# Antibody Fv variants against small nuclear ribonucleoprotein G

Target, small nuclear ribonucleoprotein G: MTLTVGKAGPASDFRKFMEKRLQIYLNGNRQVVGILRGYDTFMNLVLDNTMEIKKDEQIDIGVVVIRGNSISYWECLDKVNIK

Starting Fv, with the heavy chain (HC) and light chain (LC) each numbered sequentially: VH: EVQLVESGGGLVQPGGSLRLSCAASGFTFSNYVMNWVRQAPGKGLEWVGEIKSKAESYTTHYAESVKGRFTISRDDSKNSLYLQMNSLKTEDTAVYYCARAFTRYFFDGTKFHTLDPWGQGTTVTVSS VL: DIVMTQTPLSLSVTPGQPASISCKSSQSLLYEDGVNFLNWVLQKPGQSPQRLIYEADLLSSGVPDRFSGSGSGTDFTLKISRVEAEDVGVYYCMQSLSRKTFGQGTKLEIK

This is the structural model for those sequences.
């Protein structure tokens, strides 16, 4: 099982992670997990089937937009070929 | 595991009606656009239509060949997709598949779909 | 209506040899940021269709890397680097830019 970790920043190539589950670590110690459905050059993301991860629960929040400037870092939870 | 299972196919006379069902499991059905695609005997695939999710008000679109005769509906509480076929013609004879759409989003609000997965199909035969 | 045209309609390939299938659309399938809304679908004998490739060159989960997609605009290609017995079936291209339309299909056989 291959895990990929990235940092928030300009010009990230998210295309290889389309339809993959991403765990997004947001500013303020918030976390969400969802399936990547869109992105732009500013690292704004659209996630589907999104759950917010809290200490003792997970909350389904559906389709969400994540602003790039709110991302500290992220992980891909599914296998991908990384180059 | 994601599964789609069609049912309700059978033999019907021209001018008749038939209702197909597609039972979904293994994913949050209410979040997805759903599609019907058919395949006439010995022929290729033909898109029949789609129904959007609740977030897009369940809007439907149809191929011209079936518009006005077929109606797509869904019941999110039962994880079920339906195809009501009226005024059936012999050219409607086909295997009917349901398919889940994955959506690619763009920040101008534009959305495009791809189909994955597909069900196993149910056969409709329209003949005298 | 976007018309999809596949060539060849039938292909017979010796195991281990490459195969190539062409798909042409009557209108450009290219959208923003270089994204093409072209899909490849395989229907194995006696089975329902399964998605192989989306956005012209992205492999679906579980699809072997001997499959690849290429092309942009109106001209697209599916390649199999080394054909295996399990690859037999009918390959369809499908555009998803405006409604959905399929090519005629290409039947791949081993010989």
């Amino acid at each position: 099982m291959t895990l990929t970790v990235g940092k928030a920043g300009p010009a990230s190539d998210f295309r290889k992670f389309m339809e993959k589950r991403l765990q997004i670590y947001l500013n303020g110690n918030r976390q969400v997990v969802g399936i990547l459905r869109g992105y732009d050059t500013f690292m704004n993301l659209v996630l589907d089937n999104t759950m917010e991860i809290k200490k003792d629960e997970q909350i389904d929040i559906g389709v969400v937009v994540i602003r790039g400037n709110s991302i500290s870092y992220w992980e891909c939870l599914d296998k991908v070929n990384i180059k | 595991e994601v599964q789609l299972v069609e049912s309700g196919g059978g033999l019907v006379q021209p001018g008749g009606s038939l209702r197909l069902s597609c039972a979904a499991s293994g994913f949050t059905f209410s979040n997805y656009v759903m599609n019907w695609v058919r395949q006439a005997p010995g022929k290729g695939l033909e898109w029949v239509g789609e129904i959007k999710s609740k977030a897009e008000s369940y809007t439907t679109h149809y191929a011209e060949s079936v518009k006005g005769r077929f109606t797509i509906s869904r019941d999110d509480s039962k994880n079920s997709l339906y195809l009501q076929m009226n005024s059936l013609k012999t050219e409607d004879t086909a295997v009917y598949y349901c398919a889940r759409a994955f959506t690619r989003y763009f920040f101008d609000g534009t959305k495009f779909h791809t189909l994955d997965p597909w069900g196993q199909g149910t056969t409709v035969t329209v003949s005298s | 209506d976007i018309v999809m045209t596949q060539t060849p309609l039938s292909l017979s390939v010796t195991p281990g040899q490459p195969a190539s299938i062409s798909c042409k659309s009557s209108q450009s399938l290219l959208y923003e940021d270089g994204v093409n809304f072209l899909n490849w679908v395989l229907q194995k004998p006696g089975q329902s269709p399964q998605r192989l490739i989306y956005e012209a060159d992205l492999l679906s989960s579980g699809v072997p890397d001997r499959f690849s997609g290429s092309g942009s605009g109106t001209d697209f290609t599916l390649k199999i680097s080394r054909v295996e017995a399990e690859d037999v079936g009918v390959y369809y291209c499908m555009q998803s830019l405006s409604r959905k339309t399929f090519g005629q299909g290409t039947k791949l056989e081993i010989k």

All structures and effects on binding were predicted by computation at the interface, not measured.

## Step 1: HC Y105M / LC Y54A

With HC Y105M / LC Y54A, predicted affinity fell far below that of the starting Fv, which remained the template. HC Tyr105, in CDR-H3, had formed a backbone-to-backbone hydrogen bond with target Arg37 and rested against Arg37, Val46 and Val63. Framework residue LC Tyr54 had hydrogen-bonded to the backbone of target Met18 and lain against Glu19. The variant could not be placed reliably on the target. Losing both rings probably removed support from two patches, though their shares could not be separated.

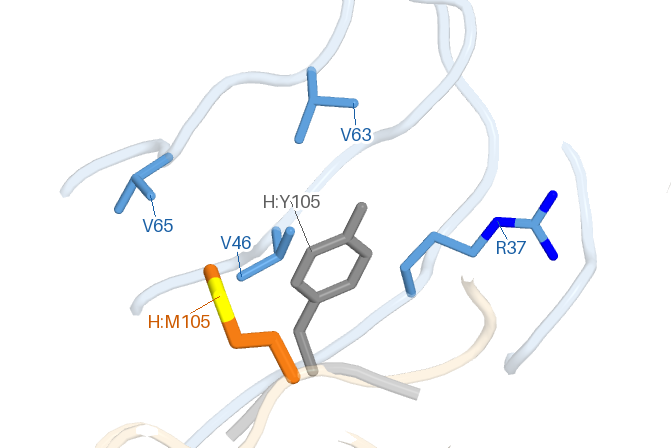
HC Y105M, with the old side chain in gray, the new one in orange, and target Arg37, Val46, Val63 and Val65 in blue. The close-ups each come from a single predicted structure, whose polar contacts are dashed; a bond that most other predictions lack is treated as absent in the text.

## Step 2: LC Y54H

The LC Y54H variant was predicted to bind more weakly than the template. Histidine kept an aromatic ring, but it is shorter than tyrosine and may not have reached the backbone of target Met18. The modelled complex was too uncertain to confirm this.

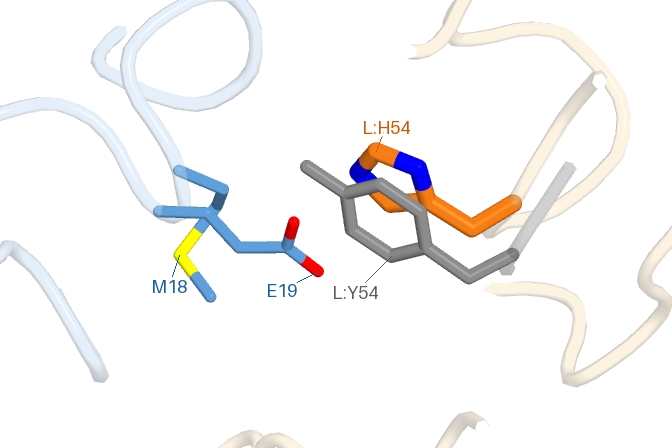
LC Y54H beside target Met18 and Glu19.

## Step 3: HC Y105F

Predicted affinity decreased with HC Y105F. Phenylalanine could in principle have kept both the backbone hydrogen bond to target Arg37 and the ring contacts with Val46 and Val63, but no dependable binding mode emerged. The hydroxyl therefore seemed to matter, for reasons the template's contacts did not reveal.

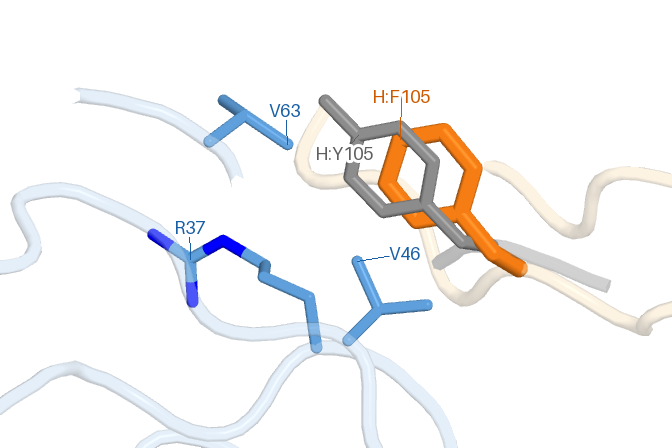
HC Y105F with target Arg37, Val46 and Val63.

## Step 4: HC F107Y

HC F107Y, in CDR-H3, was expected to give a much weaker binder. HC Phe107 had nestled among the target's strand residues Tyr39, Asp40, Asn44, Leu45 and Val46. Where the tyrosine would sit was unclear, but its added hydroxyl may have lacked room or a hydrogen-bonding partner there.

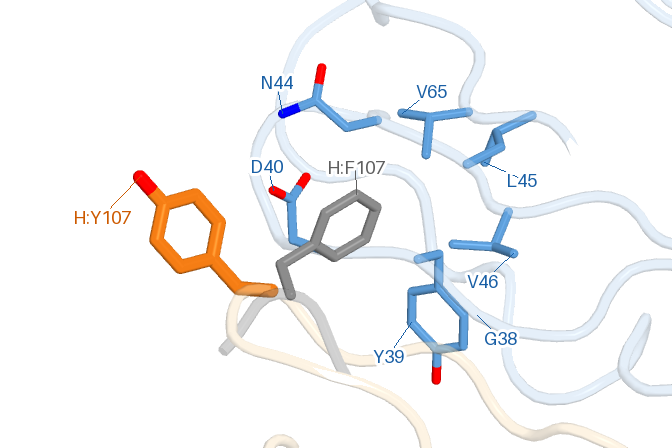
HC F107Y laid onto the template's pose, among target Tyr39, Asp40, Asn44, Leu45 and Val46.

## Step 5: LC Y54A/E55W

The pair LC Y54A/E55W sharply decreased predicted affinity. LC Glu55, in CDR-L2, had held Arg15 of the target's helix through a salt bridge and a backbone hydrogen bond. Tryptophan could not supply that charge, and alanine lacked the hydroxyl that LC Tyr54 had offered target Met18. Either loss could have contributed, and the new contacts were not resolved.

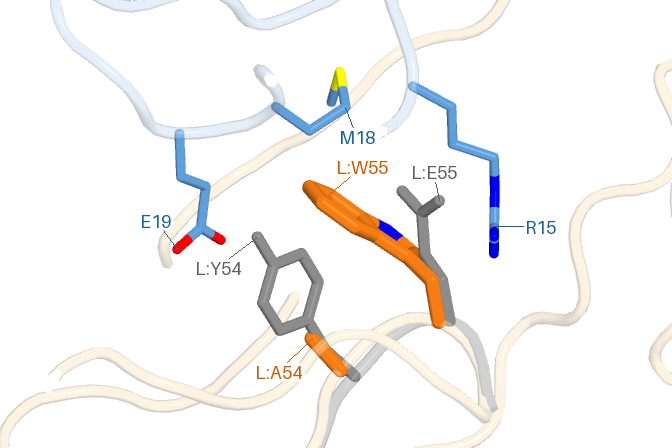
LC Y54A/E55W overlaid on the template's pose, with target Arg15, Met18 and Glu19.

## Step 6: HC F102L / LC E55G

An Fv carrying HC F102L / LC E55G was predicted to bind far more weakly. HC Phe102, in CDR-H3, had leaned on target Glu19 and Arg37, and leucine offered them less surface. Glycine removed the LC carboxylate that had paired with target Arg15 and may also have loosened CDR-L2. With both changed at once and no trustworthy structure, neither could be singled out.

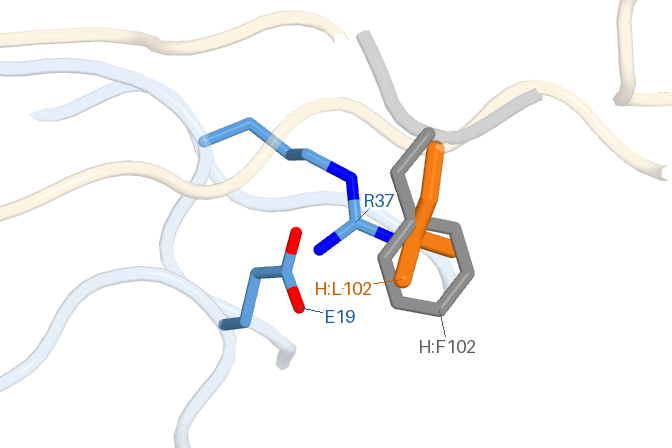
HC F102L placed on the template's pose, next to target Glu19 and Arg37.

## Step 7: HC R104T/F107W

A large decrease in predicted affinity followed HC R104T/F107W, both in CDR-H3. HC Arg104 had lain along target Met18 and Tyr39, which a short threonine might not reach. Tryptophan may also have been too bulky for the site of HC Phe107. Both explanations were tentative, since the variant's orientation on the target was uncertain.

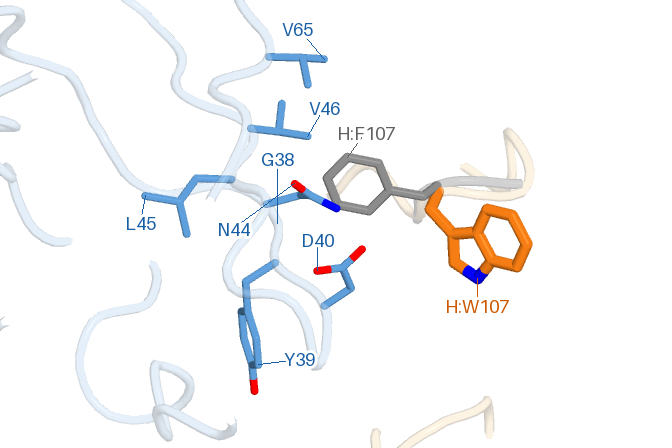
HC F107W superimposed on the template's pose, with target Tyr39, Asp40, Asn44, Leu45 and Val46.

## Step 8: HC R104Y / LC D57W

The HC R104Y / LC D57W variant was expected to be a far weaker binder. LC Asp57, in CDR-L2, had made a second salt bridge to target Arg15, which tryptophan could not replace. At HC 104, a rigid ring took the place of a flexible chain beside target Met18 and Tyr39. No reliable complex showed how either ring was accommodated.

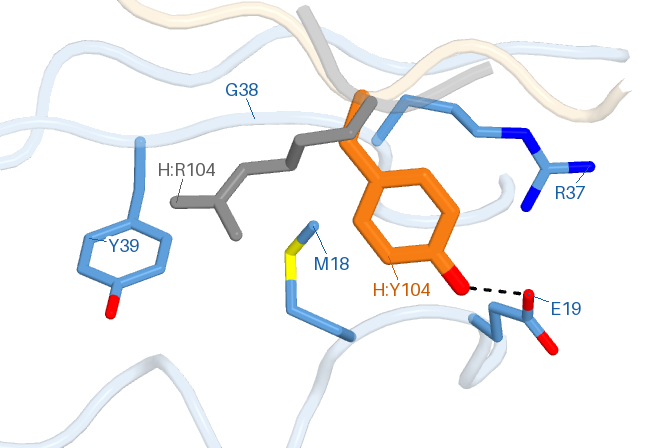
HC R104Y near target Met18, Glu19, Arg37 and Tyr39.

## Step 9: HC Y32I / LC E55G

Combining HC Y32I / LC E55G lowered predicted affinity steeply. HC Tyr32, in CDR-H1, had only grazed target Arg37, Asp48 and Asn49, and the isoleucine's contacts could not be established. As in step 6, glycine removed a salt bridge to target Arg15, a plausible shared cause that was not tested alone.

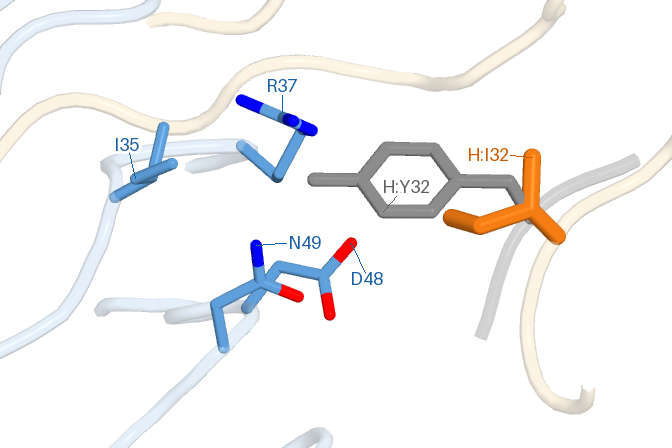
HC Y32I laid onto the template's pose, with target Ile35, Arg37, Asp48 and Asn49.

## Step 10: LC Y54R/D57Y

With LC Y54R/D57Y, the Fv was predicted to bind much more weakly. The original residues had bonded to the target's Met18 backbone and Arg15 side chain, respectively. Adding a positive charge while removing a negative one probably made this LC surface less welcoming to target Arg15, although the new geometry remained doubtful.

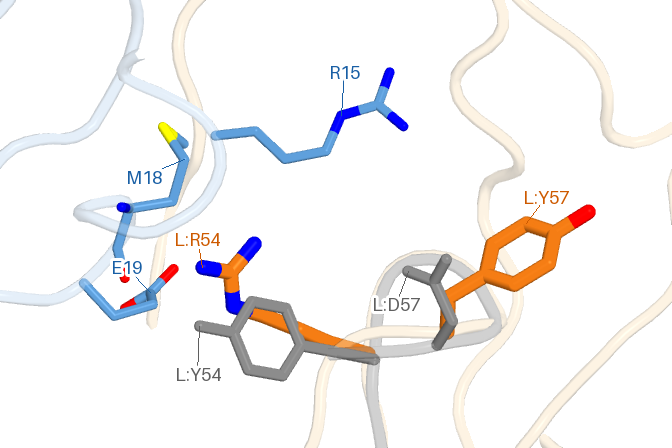
LC Y54R/D57Y with target Arg15, Met18 and Glu19.

## Step 11: LC D57Q

LC D57Q alone greatly decreased predicted affinity. Glutamine is polar but neutral, so it could not reproduce the salt bridge from LC Asp57 to target Arg15. The variant had no well-defined placement, but the result suggested that this position needed the charge, and perhaps the short reach, of aspartate. That reading also fitted steps 8 and 10.

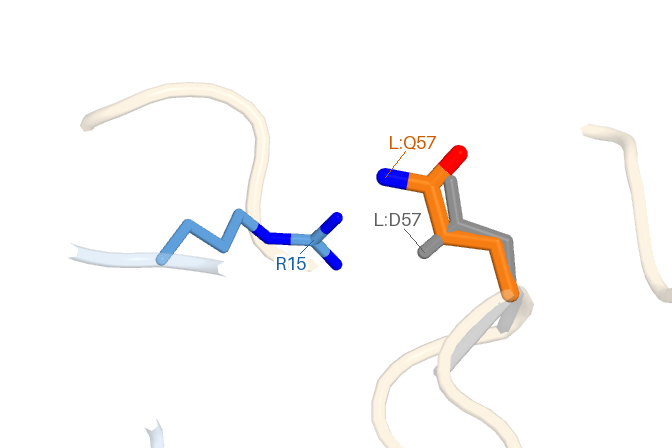
LC D57Q overlaid on the template's pose, beside target Arg15.

## Step 12: HC Y32L / LC L58T

A much weaker binder was expected from HC Y32L / LC L58T. LC Leu58, in CDR-L2, had rested against target Arg15, and the smaller, more polar threonine may have covered it less well. Leucine at HC 32 had no polar group to offer target Asp48 or Asn49. The model was too uncertain to show which change mattered more.

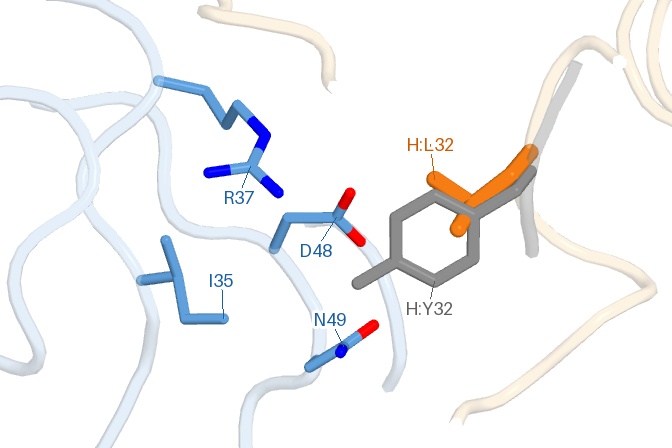
HC Y32L placed on the template's pose, near target Ile35, Arg37, Asp48 and Asn49.

## Step 13: HC F107R

The HC F107R variant was predicted to bind more weakly. A charged chain replaced the ring that had sat against target Tyr39, Leu45 and Val46, probably giving a poorer nonpolar fit. The loss was smaller than with tyrosine, perhaps because arginine is flexible and target Asp40 lay close by, but no reliable structure supported such a pairing.

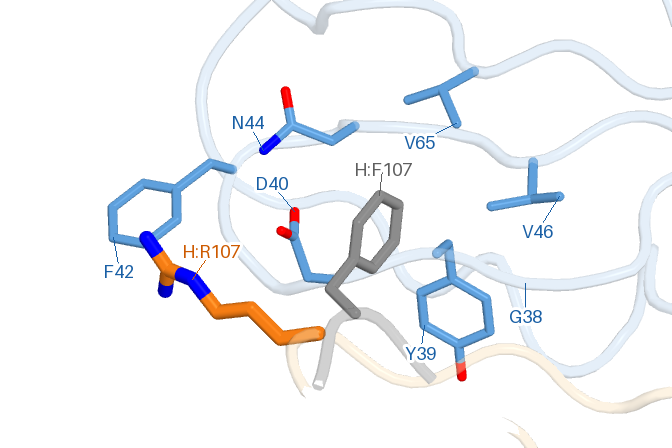
HC F107R among target Tyr39, Asp40, Phe42, Asn44 and Val46.

## Step 14: HC F107D / LC L58E

Predicted affinity decreased heavily with HC F107D / LC L58E. Aspartate removed the HC ring and may have been repelled by target Asp40. Glutamate at LC 58 could conceivably have paired with target Arg15, but its contacts were undetermined and its own effect unknown. The starting Fv was still the template.

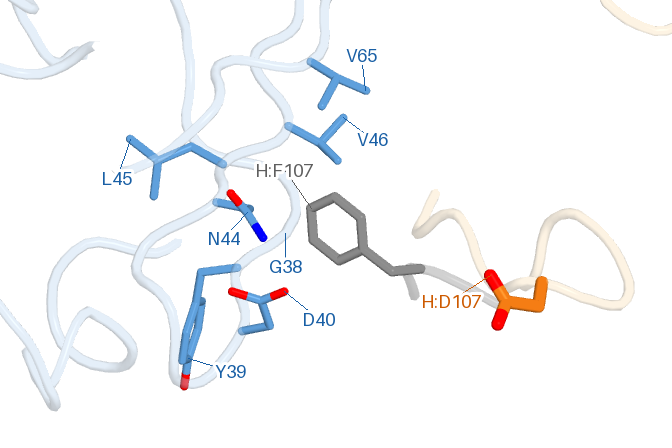
HC F107D superimposed on the template's pose, with target Tyr39, Asp40, Asn44, Leu45 and Val46.

## Step 15: HC Y32K

Predicted affinity increased with HC Y32K, and this variant became the template. Where tyrosine had merely brushed target Arg37, Asp48 and Asn49, HC Lys32 formed a salt bridge with Asp48. The gain probably came from turning a marginal contact into a charge pair, something the isoleucine and leucine tried earlier could not provide.

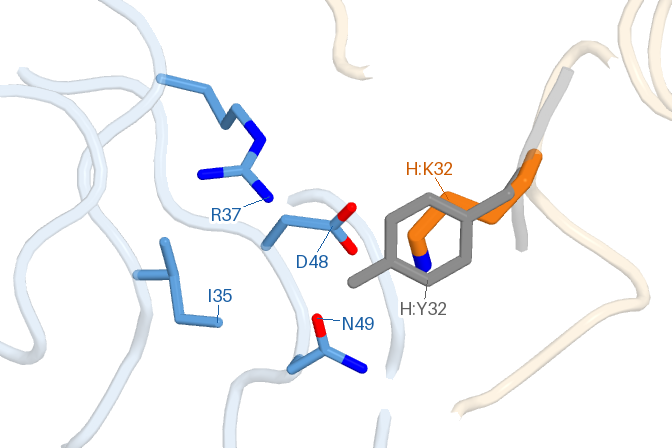
HC Y32K with target Ile35, Arg37, Asp48 and Asn49.

## Step 16: HC K52R/F102L

With HC K52R/F102L added to the new template, the Fv was predicted to bind far more tightly, and both substitutions were kept. HC 52, in CDR-H2, made no persistent target contact as either lysine or arginine. HC Leu102 only skimmed target Glu19 and Arg37, where phenylalanine had made fuller contact.

The new interactions lay elsewhere: HC Thr103 gained a backbone hydrogen bond to target Arg37, and LC Leu58 came to rest against target Met18. A smaller residue at HC 102 may have let CDR-H3 settle against the strand, though an indirect effect of HC Arg52 could not be excluded. HC F102L had also appeared in step 6, which suggested that the loss there owed more to LC E55G or to the different background.

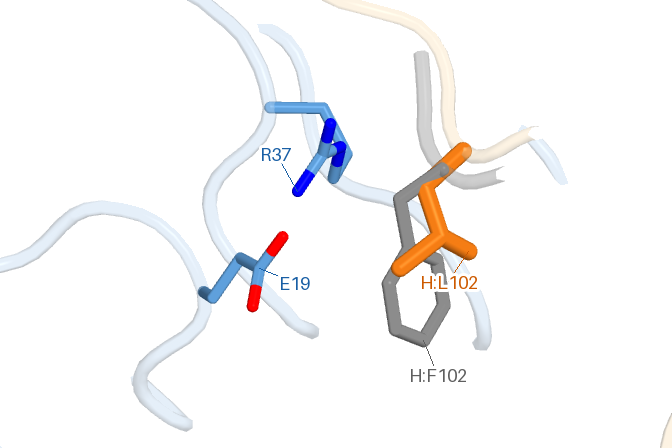
HC F102L beside target Glu19 and Arg37.

## The highest-ranked design

The best design carried HC Y32K/K52R/F102L with an unchanged LC, and it was expected to be a much stronger binder than the starting Fv.

Its sequence: VH: EVQLVESGGGLVQPGGSLRLSCAASGFTFSNKVMNWVRQAPGKGLEWVGEIRSKAESYTTHYAESVKGRFTISRDDSKNSLYLQMNSLKTEDTAVYYCARALTRYFFDGTKFHTLDPWGQGTTVTVSS VL: DIVMTQTPLSLSVTPGQPASISCKSSQSLLYEDGVNFLNWVLQKPGQSPQRLIYEADLLSSGVPDRFSGSGSGTDFTLKISRVEAEDVGVYYCMQSLSRKTFGQGTKLEIK

Its interface was modelled with confidence. Alongside the contacts gained in steps 15 and 16, HC Thr28 hydrogen-bonded to target Asp60, and HC Phe107 also reached target Val65. HC Arg104 still lay against target Met18 but sat near the like charge of Arg15.

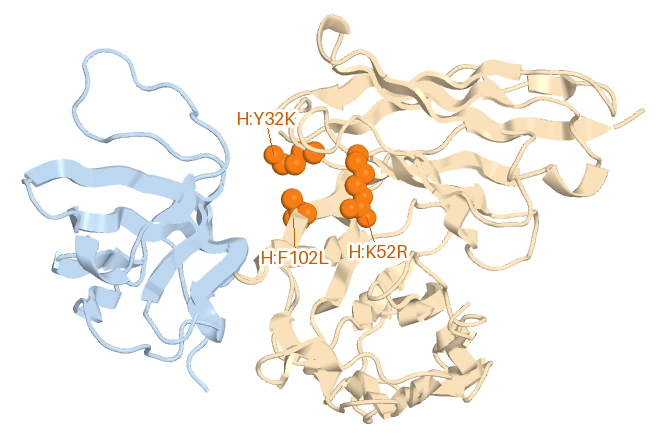
The final complex, with the target in pale blue, the binder in pale orange and the HC Y32K/K52R/F102L side chains as orange spheres.

## What this target wanted from a binder

On the target's strands, the predictions favored tyrosine at HC 105, with its backbone paired to target Arg37, and phenylalanine at HC 107 against target Tyr39, Leu45 and Val46. They also favored a positive lysine at HC 32 opposite target Asp48. Leucine at HC 102 and arginine at HC 52 were supported only as a pair.

Around the target's helix, they favored keeping acidic LC Glu55 and Asp57 and nonpolar LC Leu58 around target Arg15, with the clearest evidence for Asp57. The framework took part too, with LC Tyr54 bonded to the backbone of target Met18 and LC Arg51, which was never varied, paired with target Glu19.

The predictions argued against neutralizing the acids facing target Arg15 and against replacing the rings at HC 105, HC 107 or LC 54. At the two HC positions, even removing or adding a single hydroxyl lowered predicted affinity.